# Editing a minibinder against a bacterial nucleotidyl transferase domain

The starting design was a helical minibinder of 83 residues that rested mainly its fourth helix against the target, a bacterial polymerase nucleotidyl transferase domain-containing protein. All structures and binding outcomes described here were computed rather than measured.

Target sequence: MKAIRRATQKEIKDLSEQIAREFHPTKIILFGSYAHGKPSWDSDVDLLIVMPFKGRPNRQAVEIRSRIDTPVALDLLVRTPQQVSQRLAMGDTFMCDILERGEVVYEAHN

Starting binder: STVREAIEELKSQLLSEELLSESEIKELEEALEIYGGYIEEDIAAQKIASVLKKLAGSDEKKAWKMNDILYDIILEAREEEAQ

Here is the predicted structure of the unmutated complex.
């Protein structure tokens, strides 16, 4: 059951750590109203998950969404590092904004 | 596939997801007529993205959803031509 309230920073952090344990992303970035705006009670938490995978990004997003159990309204954008680089090379200002103005909530250490 | 095919796919998807109204699709079409089958995809993509951002107004989530659809379509078309 989805809660009718804003997600907390602790909830976002806990969710990011759960995703990190299961899927081993390179990076998870919070963007959208929770990162830069003023979220309302019905705003989704928007996450960019940068990770290696094969196949279609939306299928990978469905797989990740199916493995997490959260009351948080969540919107996932899943991209490989190469897909991120391709968008940046084309001048995708949306991807640029996510990377420059988003809040990194998980980053893998090497 | 051609830029025209990518543009038709964009319009169809934006309308079916109710991200733009039919009148807004017409505004997008008018902006796209300026490019007239122009093939330099990066420049065309950036200009289309600018029009989409204007059409979204202050709705930031709508703006990035439309932007994401645009670049997905272009990158998929580019990959299909490379094969």
């Amino acid at each position: 059951m989805k809660a009718i309230r804003r997600a907390t920073q602790k909830e976002i952090k806990d969710l990011s750590e759960q995703i990190a344990r299961e899927f081993h992303p390179t990076k998870i970035i919070l963007f959208g109203s929770y990162a830069h705006g003023k979220p309302s009670w019905d705003s989704d938490v928007d996450l960019l998950i940068v990770m290696p995978f094969k196949g279609r990004p939306n299928r990978q997003a469905v797989e990740i969404r199916s493995r997490i159990d959260t009351p948080v309204a969540l919107d996932l954008l899943v991209r490989t590092p190469q897909q991120v680089s391709q968008r940046l090379a084309m001048g995708d200002t949306f991807m640029c904004d996510i990377l420059e103005r988003g809040e990194v909530v998980y980053e893998a250490h090497n | 596939s051609t830029v025209r095919e990518a543009i038709e796919e964009l319009k169809s998807q934006l309308l079916s997801e109710e991200l733009l109204s039919e009148s807004e699709i017409k505004e997008l079409e008018e902006a796209l007529e300026i490019y007239g089958g122009y093939i330099e995809e990066d420049i065309a993509a950036q200009k289309i993205a600018s029009v989409l951002k204007k059409l979204a107004g202050s709705d930031e989530k709508k703006a990035w959803k439309m932007n994401d659809i645009l670049y997905d379509i272009i990158l998929e078309a580019r990959e299909e031509e490379a094969q």

Near one end of that helix, binder K61 formed salt bridges with the target's acidic D44, D46 and D75, while binder W64 lay against target F31 and F94. In the middle, binder N67 hydrogen-bonded to target D92, and binder D68 and D72 paired with target R79 and R87.

Farther along, binder Y71, I74, L75 and R78 gathered around target M90. The binder's third helix met this methionine too, with D42 touching it and Q46 hydrogen-bonding to its backbone.

## Round 1: S12K

With S12K, recognition of the target was predicted to continue essentially unaltered. Position 12 lies in the binder's first helix, where neither serine nor lysine made lasting contact with the target. The starting design remained the running best.

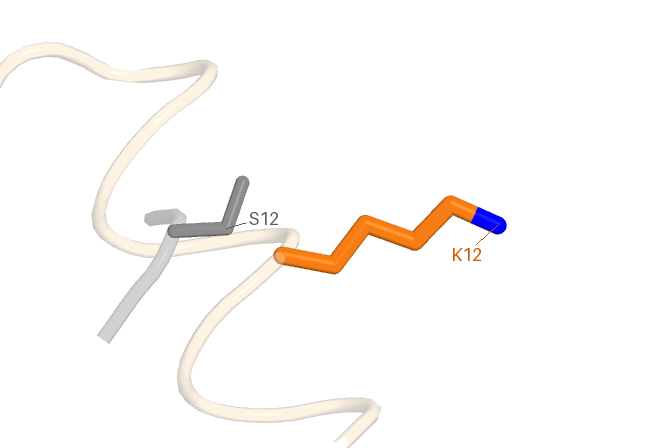
S12K, with the old side chain gray and the new one orange; target residues, blue in close-ups, are too distant to appear here. Here and below, any dashes link polar atoms that lie close in one sampled model; the discussion ignores those that don't recur across predictions.

## Round 2: W64R

Predicted binding, given W64R, rose. Arginine kept the contacts that tryptophan had made with target F31 and F94 and added a salt bridge to target D75. It probably suited this spot because its long stem can lie against aromatic rings while its charged tip reaches an acid.

Binder D68 also came close to the like charge of target D92, but the variant still became the running best.

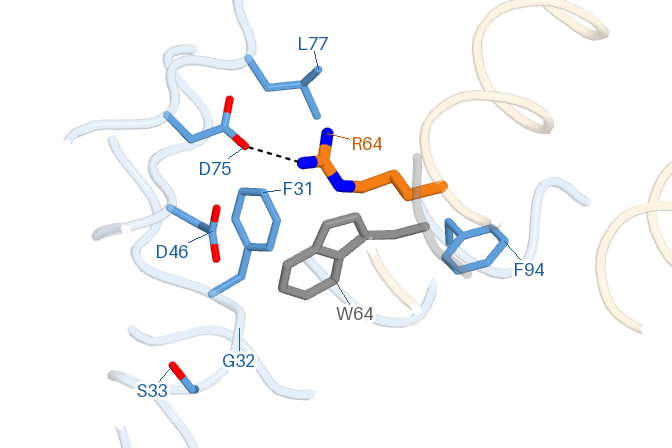
W64R among target F31, D46, D75, L77 and F94.

## Round 3: L75Q

Modelled engagement of the target by the L75Q variant waned. The binder's leucine had rested against target Q86 and M90. Glutamine still touched M90 and made hydrogen bonds to target Q86 and R87.

An amide must give up bonds to water to enter an interface, so the new bonds may not have repaid the loss of a greasy side chain. Leucine stayed.

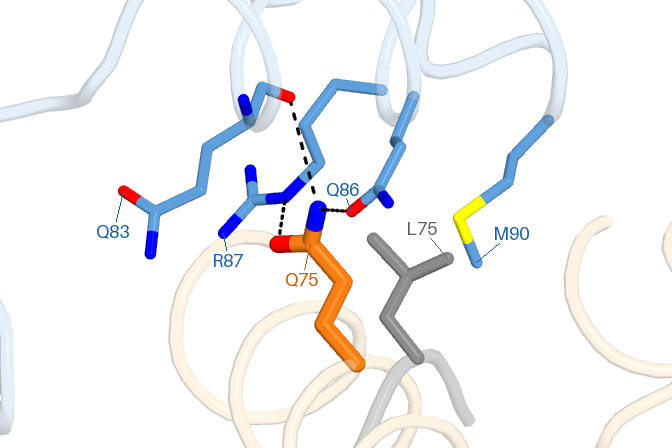
L75Q beside target Q83, Q86, R87 and M90.

## Round 4: N67Y

With N67Y, recognition was predicted to deteriorate sharply. Tyrosine preserved the asparagine's contact with target F94 but lost its hydrogen bond to target D92. This suggests that the middle of the fourth helix needed a compact hydrogen-bond donor more than an aromatic ring, and the edit was dropped.

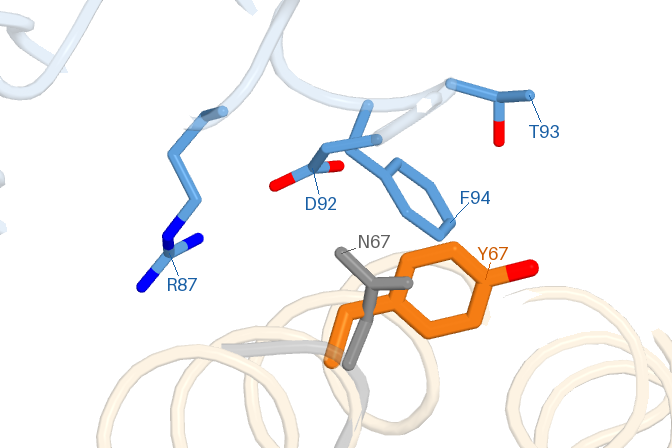
N67Y with target R87, D92, T93 and F94.

## Round 5: D68E, Y71L and D72Y

Given D68E, Y71L and D72Y together, predicted binding dropped steeply. In the running best, binder D68 had paired with target R79 and R87, binder D72 had paired with R87, and binder Y71 had lain against target M90 and D92.

The variant could not be placed reliably on the target and was discarded. Lengthening one acid, removing another and replacing the ring at 71 may have disrupted the center of the interface, though no single edit could be blamed.

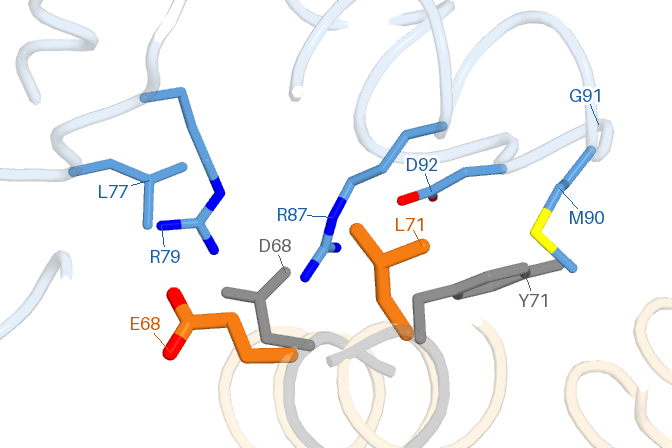
D68E and Y71L, laid onto the earlier design's pose, near target R79, R87, M90 and D92.

## Round 6: Q46N

Computed engagement by the Q46N variant weakened. From the binder's third helix, glutamine had hydrogen-bonded to the backbone of target M90, whereas asparagine found no stable partner. It carries the same amide on a chain one carbon shorter, so it probably could not reach. Glutamine was retained.

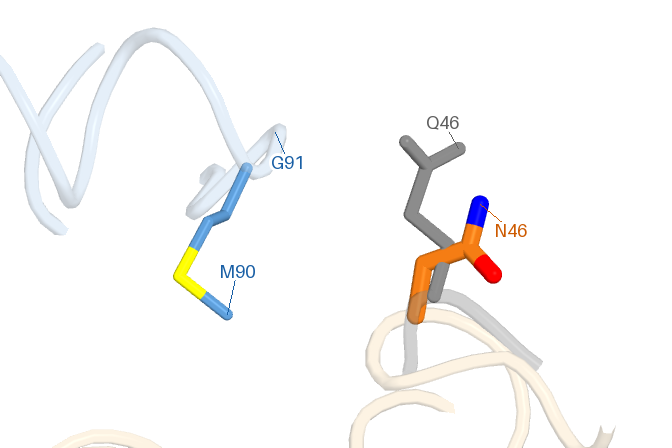
Q46N near target M90 and G91.

## Round 7: R64T

Once R64T was made, predicted recognition deteriorated. The binder adopted a different pose, with threonine against target L77 and F94, and the arginine's contact with target F31 and salt bridge to target D75 were gone. A short, neutral side chain apparently could not serve both the aromatic patch and the acid beside it, so arginine stayed.

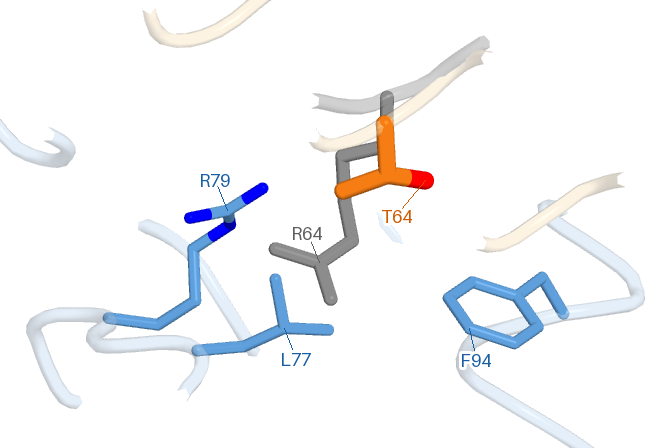
R64T, with the old binder laid onto the new pose, beside target L77, R79 and F94.

## Round 8: D72S, L75W and E76D

Expected binding, given D72S, L75W and E76D, fell a long way. Serine replaced the salt bridge to target R87 with a hydrogen bond, and tryptophan touched target Q86 but lost the leucine's hold on target M90. Neither acid at binder position 76 had a steady partner.

The pose shifted, and binder R78 also left M90. The bulky tryptophan was a plausible cause, but it was not tested alone. The variant was set aside.

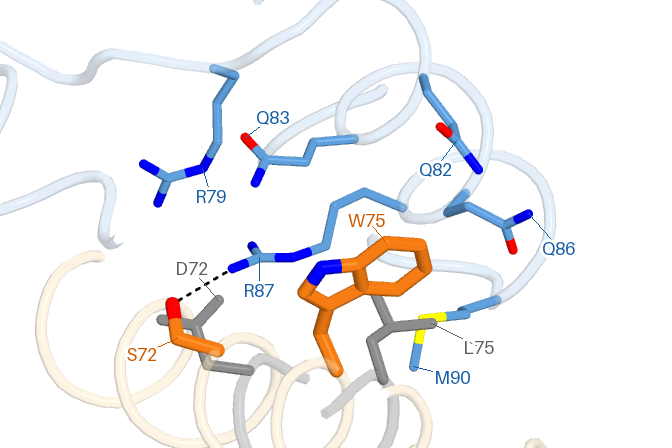
L75W and D72S with target R79, Q86, R87 and M90.

## Round 9: D42R

Modelled engagement by the D42R variant persisted almost unchanged. On the third helix, arginine kept the aspartate's contact with target M90 and added a hydrogen bond to the backbone of target A89. However, binder Q46, I74 and L75 lost their interactions with M90. Gain and loss may have cancelled, and the running best kept D42.

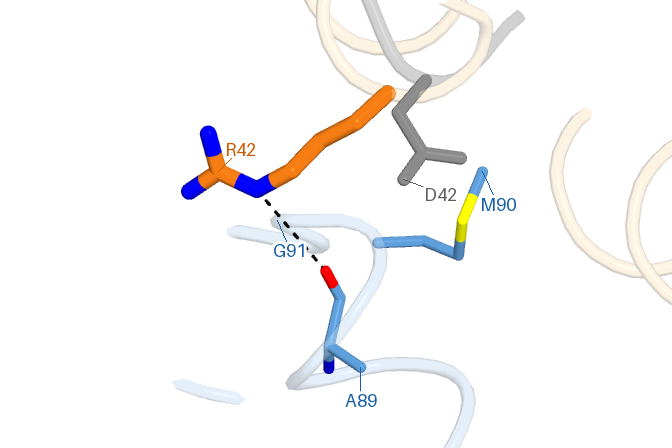
D42R next to target A89, M90 and G91.

## Round 10: N67M

With N67M in place, recognition was predicted to deteriorate severely. Methionine only grazed target R87, giving up the asparagine's hydrogen bond to target D92 and its contact with target F94. Binder Q46 also lost its bond to the backbone of target M90.

Both an aromatic and a flexible nonpolar replacement had now fared badly, which pointed to the D92 bond as important. Asparagine was kept.

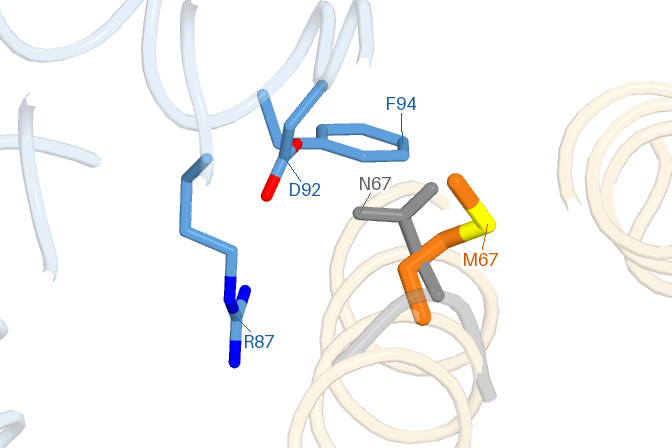
N67M with target R87, D92 and F94.

## Round 11: E60Y

Given E60Y, predicted binding rose. The glutamate, early in the binder's fourth helix, had made no lasting contact, whereas tyrosine settled against target F94. Its ring probably extended the nonpolar cover that binder R64 and N67 already gave that phenylalanine. E60Y joined W64R in the running best.

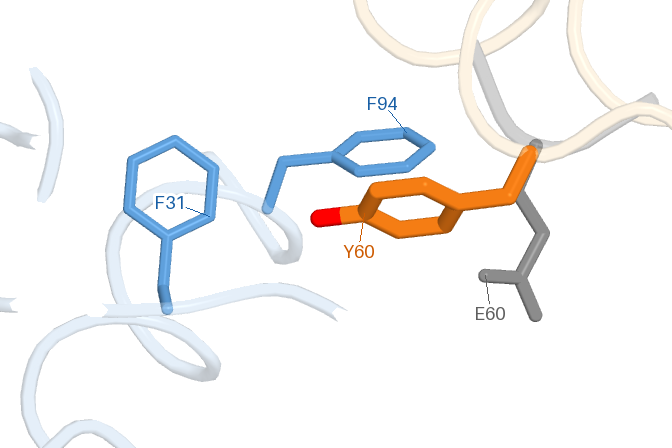
E60Y beside target F31 and F94.

## Round 12: D68E, Y71T and E79G

Computed engagement by the variant carrying D68E, Y71T and E79G waned dramatically. No dependable pose emerged, and the edits were dropped. Binder E79 had lacked a steady partner, but D68 had held target R79 and R87, and Y71 had covered target M90 and D92.

As in round 5, D68E came with the loss of the ring at 71. One or both of those positions probably mattered greatly, but their effects could not be separated.

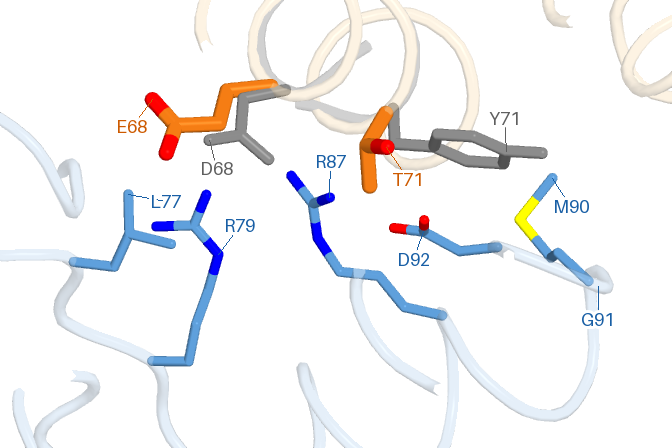
D68E and Y71T, laid onto the earlier design's pose, near target R79, R87, M90 and D92.

## Round 13: R78H

After R78H, recognition was expected to continue much as before. Histidine lost the arginine's contact with target M90. Binder L75 also left M90 while binder E41 moved against it, and a salt bridge that the running best made from binder E76 to target R56 disappeared.

The contact from position 78, late in the fourth helix, thus seemed dispensable or replaceable. The edit was not carried forward.

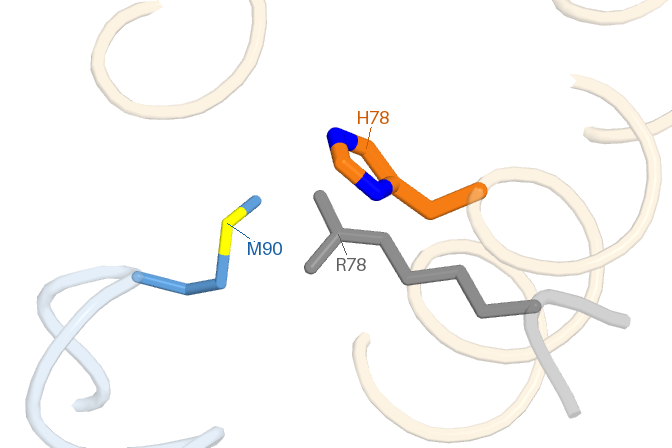
R78H near target M90.

## Round 14: Y71H, E76W and R78K

Predicted binding, given Y71H, E76W and R78K, dropped. Histidine kept the tyrosine's contacts with target M90 and D92 and also met target R87. Tryptophan lost the glutamate's salt bridge to target R56, and lysine only brushed M90, where arginine had rested. Binder Q46 and D68 lost backbone hydrogen bonds with M90 and R87, respectively.

A smaller, more polar ring at 71 may have covered the methionine less well, but any of the edits could have contributed. None was kept.

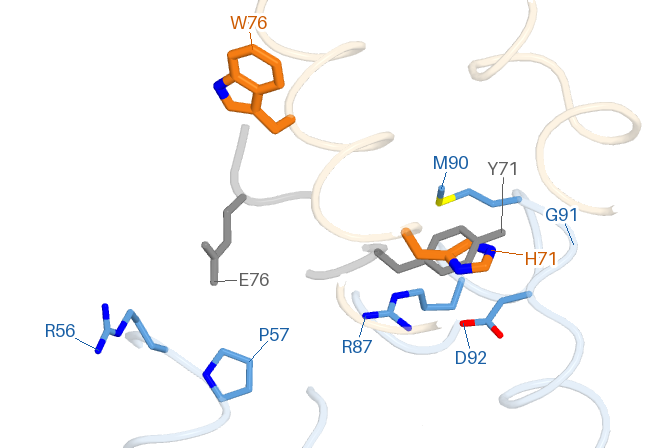
Y71H and E76W with target R56, R87, M90 and D92.

## Round 15: D72G

Modelled engagement by the D72G variant held about steady. The binder's aspartate had formed salt bridges with target R79 and R87, while glycine scarcely reached R87. Binder D68 paired with the same arginines, which may have made a second acid redundant. The running best did not change.

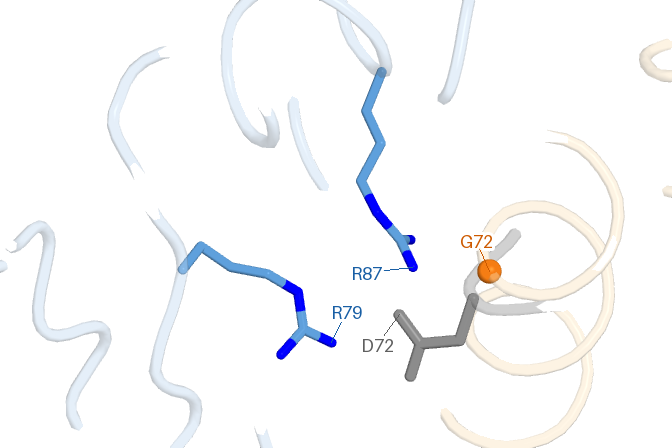
D72G beside target R79 and R87.

## Round 16: M66A, D72S and I74V

With M66A, D72S and I74V, all on the fourth helix, recognition was predicted to improve. Position 66 had no lasting target contact before or after. Serine traded the salt bridges with target R79 and R87 for a hydrogen bond to R87, and valine kept the isoleucine's contact with target M90.

Binder D68 no longer sat close to the like charge of target D92, and binder E76 lost its bridge to target R56. Reduced repulsion might have helped, but D72G had brought the same relief without a gain, so the contacts did not fully explain the result. All three edits entered the running best together.

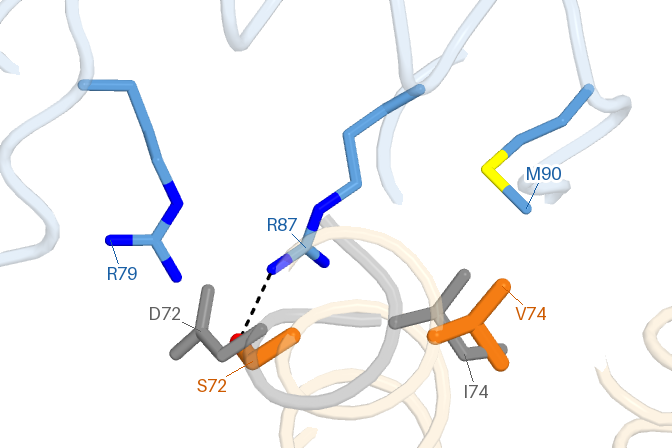
D72S and I74V with target R79, R87 and M90.

## Round 17: E33D

Computed binding, given E33D, stayed level. Neither acid at this position in the binder's second helix held on to the target, so shortening the side chain probably had little to disturb. Glutamate remained.

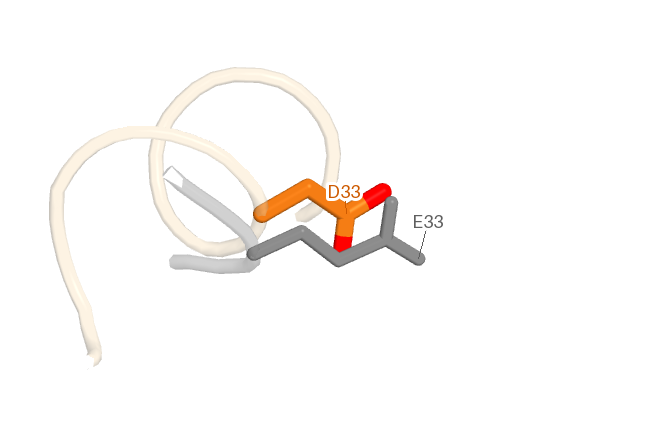
E33D, with no target residue near enough to be drawn.

## Round 18: R64D

Predicted engagement by the R64D variant fell away sharply, and the binder had no reliable placement. Arginine had lain across target F31, L77 and F94 while pairing with target D75. Aspartate offers little nonpolar surface and would bring a negative charge toward that acid, probably spoiling both roles. The edit was rejected.

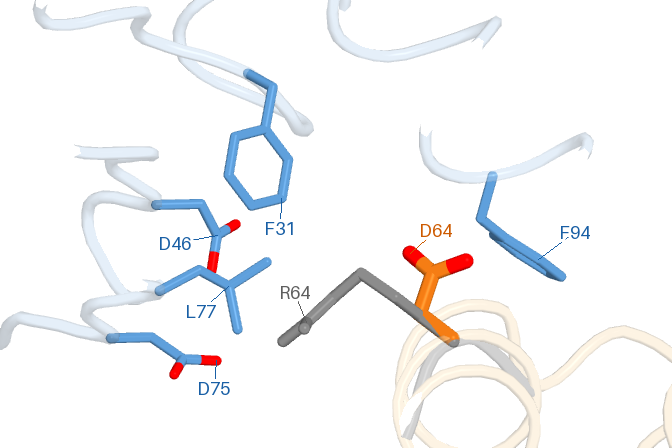
R64D, laid onto the earlier design's pose, among target F31, D46, D75, L77 and F94.

## The final design

The best design overall came from round 16 and carried E60Y, W64R, M66A, D72S and I74V. Its predicted binding was far better than that of the starting design, and its interface was modelled with confidence.

Final binder: STVREAIEELKSQLLSEELLSESEIKELEEALEIYGGYIEEDIAAQKIASVLKKLAGSDYKKARKANDILYSIVLEAREEEAQ

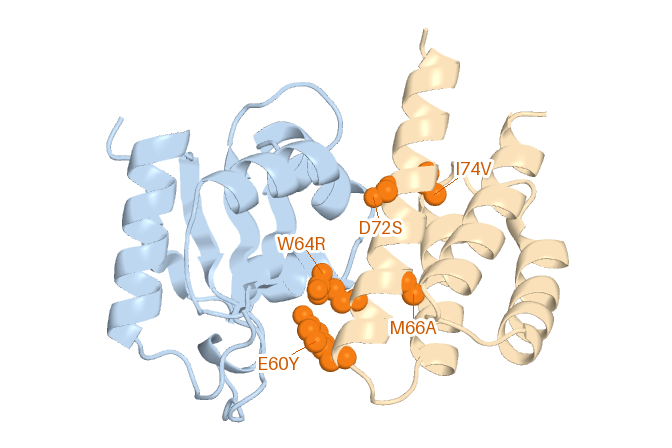
The final complex, with the target pale blue, the binder pale orange and the side chains that differ from the start as orange spheres.

## What this target wants from a binder

The predictions favor a helix that matches the target's neighboring nonpolar and charged patches. At target F31, L77 and F94, they favor an aromatic residue at binder position 60 and an arginine at 64 that also reaches target D75, with binder K61 facing the acidic cluster alongside. Short or acidic side chains at 64 are best avoided.

In the center, they favor a small amide at binder position 67 to bond with target D92, and strongly disfavor tyrosine or methionine there. Binder D68, facing target R79 and R87, and binder Y71, covering target M90, are worth preserving, although neither was edited alone. Position 72 need not be acidic and tolerates a small neutral residue.

Around target M90, the predictions favor the full reach of glutamine at binder position 46 and modest hydrophobic side chains at 74 and 75. A polar residue at 75 is disfavored even when it adds hydrogen bonds, and a bulky one may be too.